# Reading a minibinder's interface with an acetyltransferase

The starting design is a 63-residue minibinder that rests two helices, a short strand and a loop against a ribosomal-protein-serine acetyltransferase from Actinomycetes.

Target: MREPLADLATADPDLRLVELTATDARDYHDLLRRSHVHLTEFGDYDREVDSTFEEILAHFEKPADRHHRYGIRLSDRLIGRIDLNPVDPPRYSIGYWLGVDALGRGYATLAAQALITHAGAHLAATEIYAGVTHGNHRSVAVLARLGFTQVADFDEYTRFRRRLDDRLSPEGAQPEA

Starting design: MEELEKERIRFRFGFGLSQIARIVERKMKEAGLETVTLEELKKMLSEKQYKEVLFFLEELRED

The binder's helix 1 lies by target Asp44 and Gly131, while helix 3 runs from target Phe154 across Val87 to His67. All structures and binding effects here are computed, not measured, and may be mistaken. Each round mutates the template, the best design so far, and mutations carry forward only when they improve on it.

## Round 1: Glu52→Met + Phe56→Tyr

In helix 3, Glu52 packs against target Phe154, hydrogen-bonds to Tyr157 and forms a salt bridge with Arg159. Phe56 rests on target Val87 and Arg159. What follows from removing a charge and adding a hydroxyl?

Result: The variant is less likely to bind, by the model. It has no reliable pose, so the contacts cannot explain why.

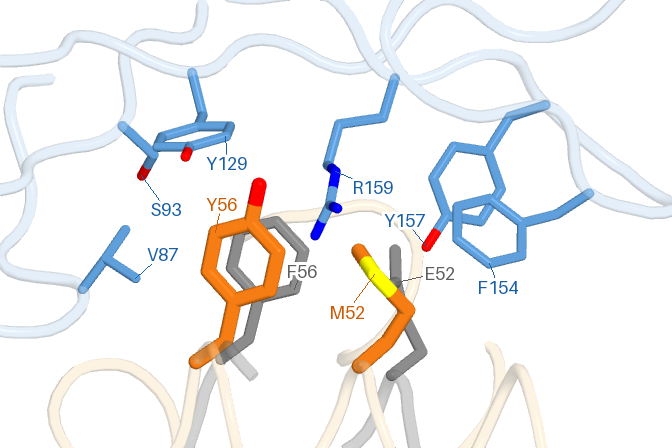
Glu52→Met + Phe56→Tyr near target Val87, Tyr157 and Arg159, with old side chains gray, new ones orange and target residues blue. The close-ups each come from a single predicted structure, whose polar contacts are dashed; the text goes by what most predictions agree on, which may be fewer bonds.

## Round 2: Glu52→Tyr + Phe56→Gln

Both original residues contact target Arg159. What if the ring moves to position 52 and an amide takes position 56?

Result: The model rates binding less likely. Tyr52 hydrogen-bonds to Arg159 but loses target Phe154 and Tyr157, and Gln56 keeps only Val87. Either the missing salt bridge or the reduced packing could be responsible.

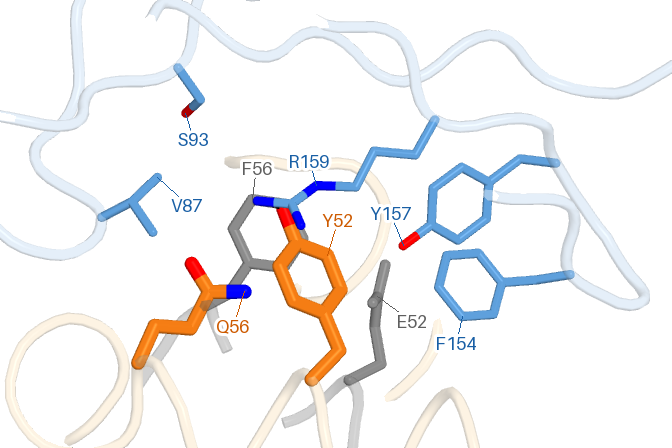
Glu52→Tyr + Phe56→Gln beside target Val87, Phe154, Tyr157 and Arg159.

## Round 3: Ile20→Trp + Glu59→Asn

Ile20, in helix 1, grazes target Tyr157. Glu59, in helix 3, packs against target Asn85 and hydrogen-bonds to Ser93, while its backbone bonds to His67 and Pro86. How do a bulkier 20 and a shorter, neutral 59 fare?

Result: Predicted binding becomes less likely. No dependable pose emerges to show which mutation matters.

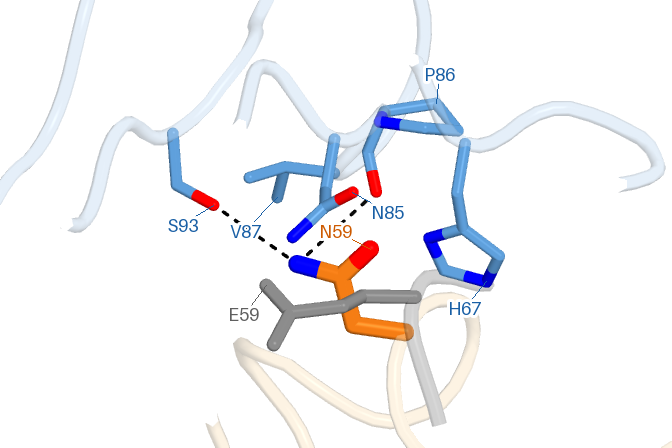
Glu59→Asn among target His67, Asn85, Pro86 and Ser93.

## Round 4: Glu59→Gln

Glu59 reaches target Ser93 and Asn85 with an acidic side chain. What does an amide of the same length do?

Result: This design is more likely to bind, by the model, and becomes the template. Gln59 keeps the Ser93 bond, hydrogen-bonds to the Pro86 backbone and packs against His67 and Asn85. An amide can donate hydrogen bonds as well as accept them, which probably suits this polar spot.

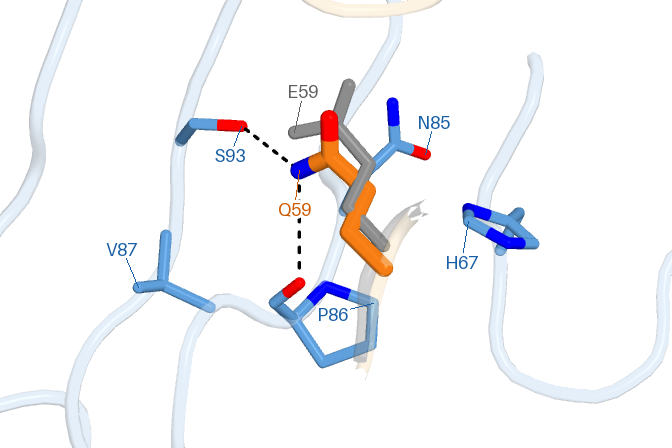
Glu59→Gln with target His67, Asn85, Pro86 and Ser93.

## Round 5: Phe15→Ser + Glu58→Pro

The loop residue Phe15 packs against target Tyr28, Glu48, Ile56 and His59. In this template, Glu58 of helix 3 only brushes target Val87. How do serine and proline compare?

Result: The model finds binding more likely, and both mutations join the template. Ser15 touches target Arg81 and makes a backbone hydrogen bond to Glu48, while Pro58 remains peripheral. Binder Leu17 gains contact with target Asn85, and Gln19 with Thr133. A smaller residue may let the loop settle differently, though neither mutation is tested alone.

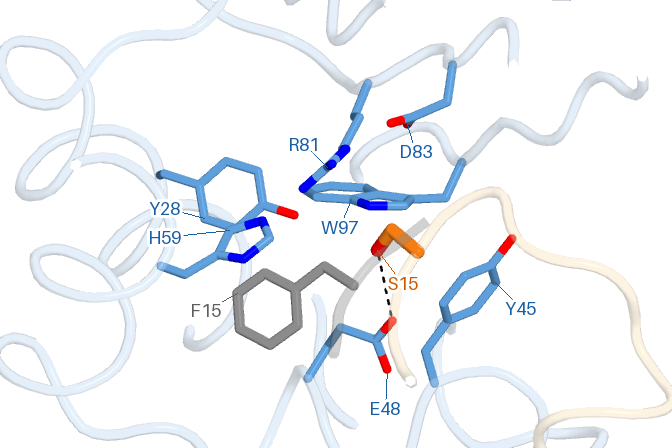
Phe15→Ser near target Tyr28, Glu48, His59 and Arg81.

## Round 6: Phe13→Trp

Phe13, in the same loop, hardly contacts target Arg47. Does a larger ring matter?

Result: By the model, binding is about as likely as before, so Phe13 stays. Trp13 packs against target Arg47, Glu48 and His59, but binder Gln19 loses its bond to Thr133. Gains and losses may cancel.

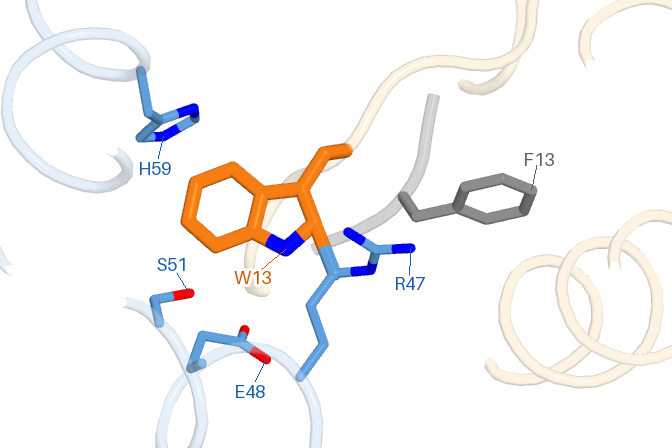
Phe13→Trp beside target Arg47, Glu48 and His59.

## Round 7: Ser15→Phe + Phe56→Tyr

Ser15 contacts target Glu48 and Arg81, and Phe56 lies on Val87 and Arg159. What happens with the original ring at 15 and a hydroxyl at 56?

Result: The pair is less likely to bind, by the model. Tyr56 keeps the same partners. Phe15 regains its old contacts, but binder Leu17 leaves target Asn85 and Arg12 nears the positive target residues Lys62 and Arg69. This fits a loop that prefers serine, without ruling out a cost from Tyr56.

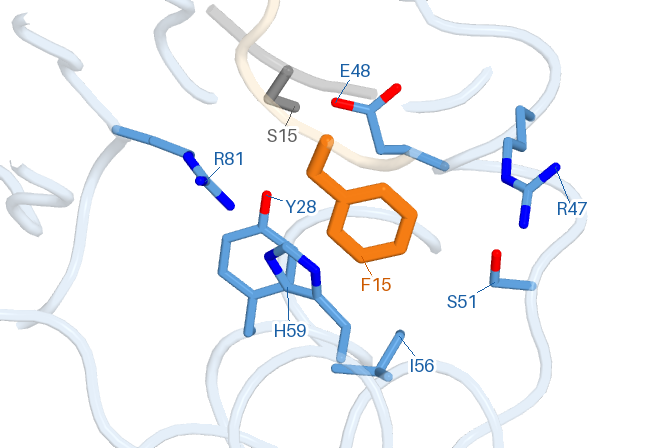
Ser15→Phe among target Tyr28, Glu48, Ile56 and His59.

## Round 8: Phe55→Val

Phe55, in helix 3, covers target Val87, Tyr129 and Arg159. How does a small branched residue compare?

Result: The predicted chance of binding is essentially unchanged, and the template keeps Phe55. Val55 only skims Val87, so the ring's packing seems dispensable here.

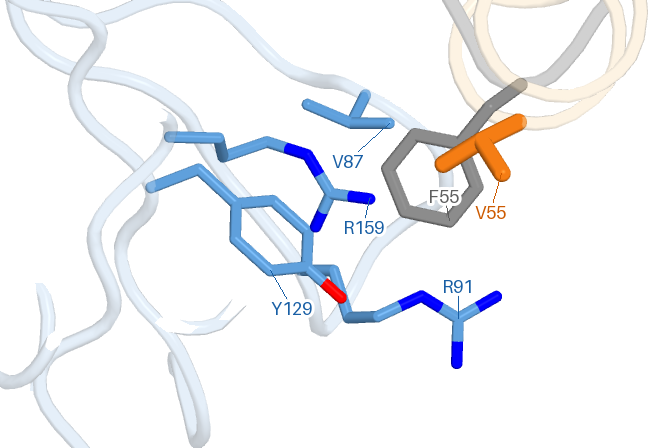
Phe55→Val near target Val87, Tyr129 and Arg159.

## Round 9: Arg22→Phe + Gln59→Ala

Arg22, in helix 1, forms a salt bridge with target Asp44 and bonds to the Gly43 backbone. Gln59 hydrogen-bonds to target Pro86 and Ser93. What if both turn nonpolar?

Result: Binding is far less likely, by the model. Phe22 packs against target Asp44 and Tyr45 without pairing with the charge, and Ala59 scarcely reaches its neighbors. Losing polar anchors on both helices is the probable cause.

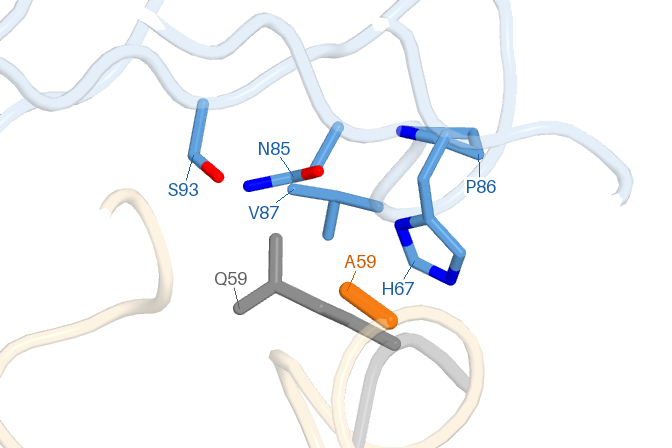
Gln59→Ala with target His67, Asn85, Pro86 and Ser93.

## Round 10: Lys48→Arg + Glu52→Ala

Lys48, in helix 3, bonds to the backbone of target Asp153 and packs against Phe154. Glu52 engages target Phe154, Tyr157 and Arg159. What comes of enlarging one and trimming the other?

Result: The model judges this variant less likely to bind. Arg48 reproduces the lysine's contacts, whereas Ala52 loses the hydrogen bond and salt bridge, making it the likelier cause.

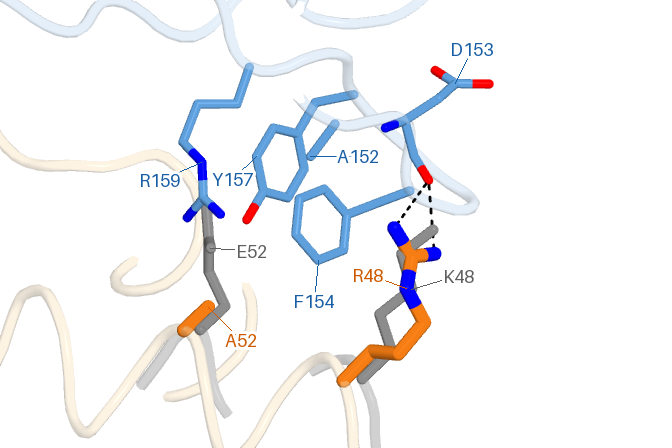
Lys48→Arg + Glu52→Ala by target Asp153, Phe154, Tyr157 and Arg159.

## Round 11: Leu17→Phe + Ser18→Asn

In the loop, Leu17 rests against target Asn85, and Ser18 has no lasting partner. What do a ring and an amide change?

Result: Binding is more likely, by the model, and this becomes the template. Phe17 nestles among target Tyr45, Arg81, Asp83, Gly95, Tyr96 and Trp97, and Asn18 hydrogen-bonds to target Arg159. Filling a partly aromatic pocket and adding a polar link could both contribute.

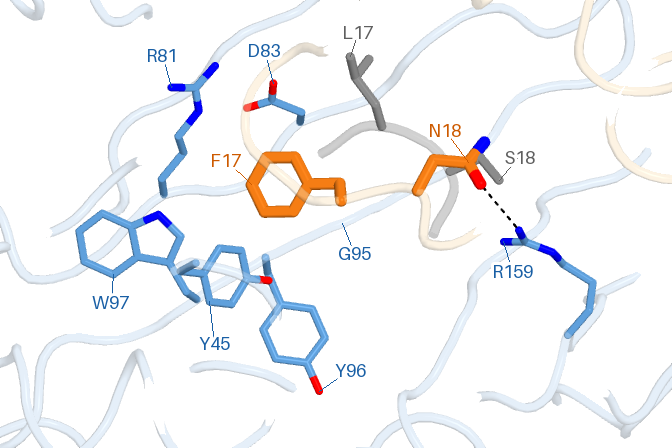
Leu17→Phe + Ser18→Asn with target Tyr45, Tyr96, Trp97 and Arg159.

## Round 12: Arg22→Phe + Gln59→Tyr

Arg22 now holds target Asp44 and Thr133, while Gln59 bonds to Ser93 and the backbone of Asn85 and Pro86. How do aromatic rings fare at both sites?

Result: The modelled likelihood of binding falls sharply. Phe22 and Tyr59 both pack against the target, but the original salt bridge and hydrogen bonds vanish. Bulk apparently cannot replace them. Since round 9 also includes Arg22→Phe, that mutation could account for much of both drops.

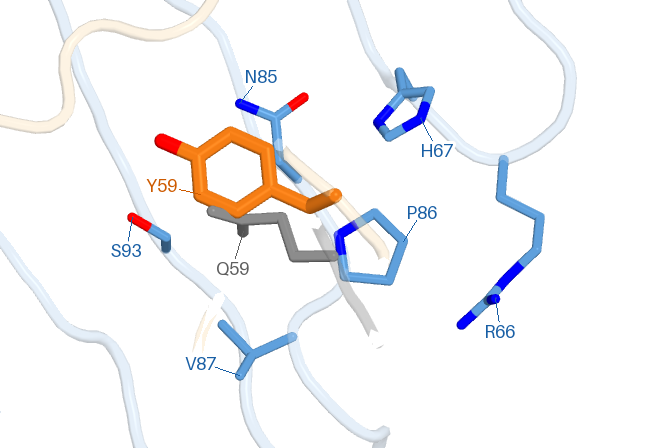
Gln59→Tyr beside target His67, Asn85 and Ser93.

## Round 13: Gln19→Pro + Glu52→Gln

Gln19, in helix 1, hydrogen-bonds to target Thr133 and the Gly131 backbone. Glu52 pairs with target Arg159. What is the effect of proline at 19 and an amide at 52?

Result: This combination is less likely to bind, by the model. Pro19 packs against target Gly131, Val132 and Tyr157 without hydrogen bonding. Gln52 bonds to Tyr157 and Arg159 but cannot form a salt bridge. Either loss might matter.

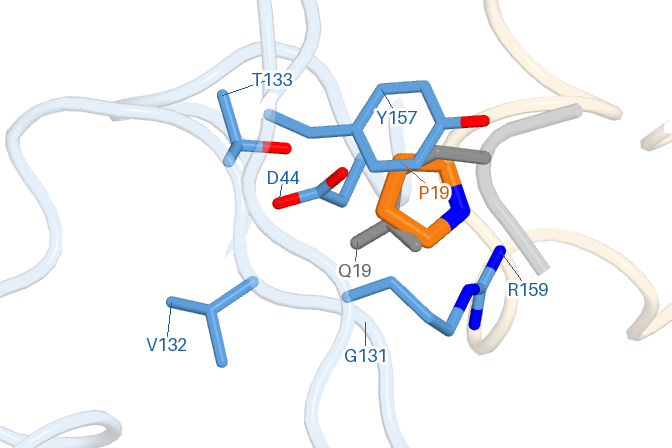
Gln19→Pro near target Gly131, Val132, Thr133 and Tyr157.

## Round 14: Ile20→Val + Phe56→Ile

Ile20 lightly touches target Tyr157 and Arg159, and Phe56 packs against Val87 and Arg159. What happens when both shrink but stay hydrophobic?

Result: The model makes binding much less likely and finds no trustworthy pose. Weaker packing or a disturbed binder fold is possible, but there are no contacts to decide by.

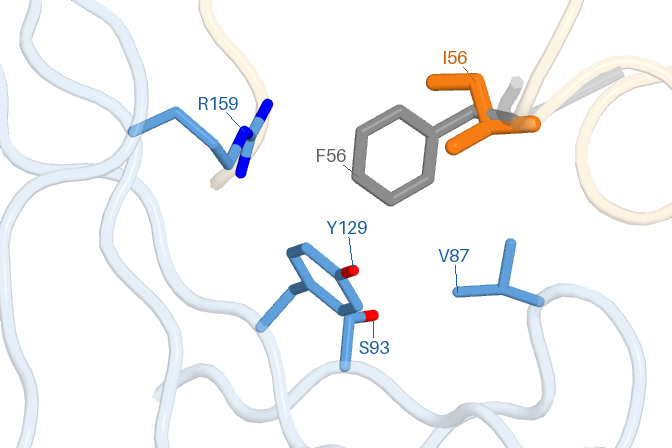
Phe56→Ile, laid onto the template's pose, with target Val87, Tyr129 and Arg159.

## Round 15: Glu52→Met

Glu52 touches target Phe154, hydrogen-bonds to Tyr157 and pairs with Arg159. How does methionine do as the sole mutation?

Result: It is less likely to bind, by the model. Met52 retains only the Phe154 contact. This isolates position 52 and suggests that its carboxylate matters, consistent with the alanine, glutamine and tyrosine variants.

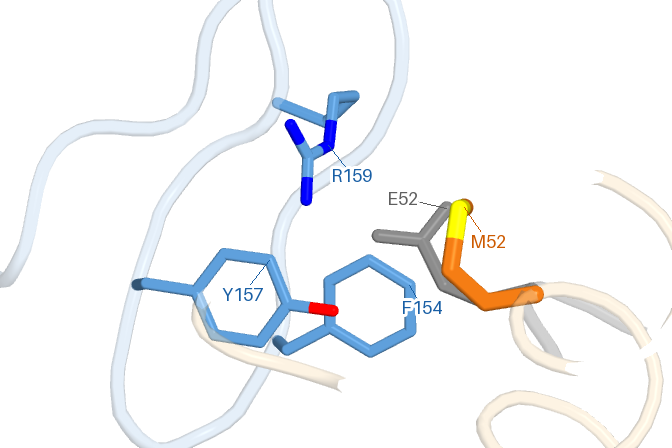
Glu52→Met beside target Phe154, Tyr157 and Arg159.

## Round 16: Arg12→Leu + Ser15→Gln

Arg12, on the binder's strand, hydrogen-bonds to target His67 but sits near the like-charged Arg66. Ser15 now only grazes target Tyr45, Glu48, Arg81 and Asp83. What follows from a neutral 12 and a longer 15?

Result: The predicted odds of binding decline. Leu12 loses the hydrogen bond, and Gln15 packs against target His67. Binder Arg22 also loses its bond to Thr133, suggesting a shifted pose that either mutation could cause.

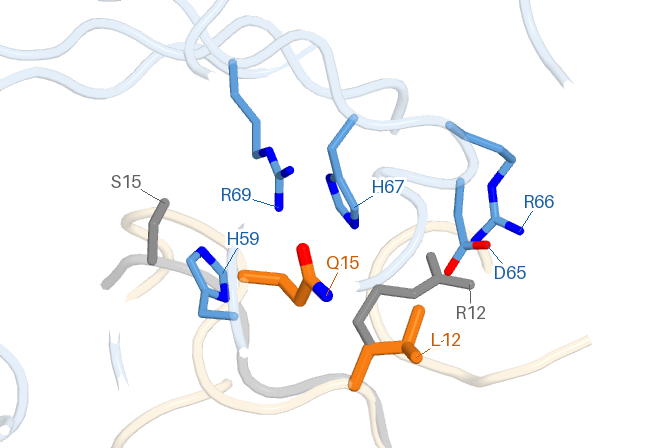
Arg12→Leu + Ser15→Gln near target Arg66 and His67, with the old binder laid onto the new pose.

## The final design

The best design is the round 11 template, carrying Phe15→Ser + Leu17→Phe + Ser18→Asn + Glu58→Pro + Glu59→Gln. By the model, it is far more likely to bind than the starting design, and its interface is predicted with confidence.

Final design: MEELEKERIRFRFGSGFNQIARIVERKMKEAGLETVTLEELKKMLSEKQYKEVLFFLPQLRED

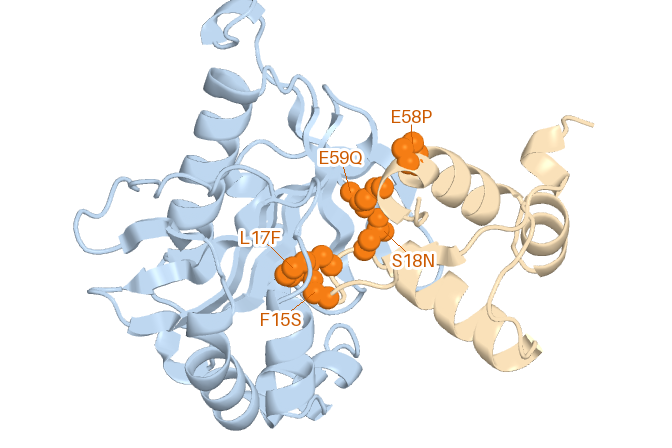
The final complex, with the target pale blue, the binder pale orange and side chains that differ from the start as orange spheres.

## What this target wants

The clearest predicted preferences lie in the binder's helix 3: an acid at 52, facing target Tyr157 and Arg159, and glutamine at 59, bonding to Ser93 and the nearby backbone. Each is supported by a single mutation.

Paired mutations give less certain guidance. The predictions favor a small residue at binder position 15, an aromatic ring at 17 by target Tyr45 and Trp97, and an amide at 18 by Arg159, with proline accepted at 58. They also favor keeping binder Arg22 against target Asp44, Gln19 against Gly131 and Thr133, Phe56 on Val87, and Ile20.

Binder positions 13 and 55 appear tolerant. The predictions argue against neutralizing 52, enlarging 15, or exchanging the polar anchors at 19, 22 and 59 for packing alone.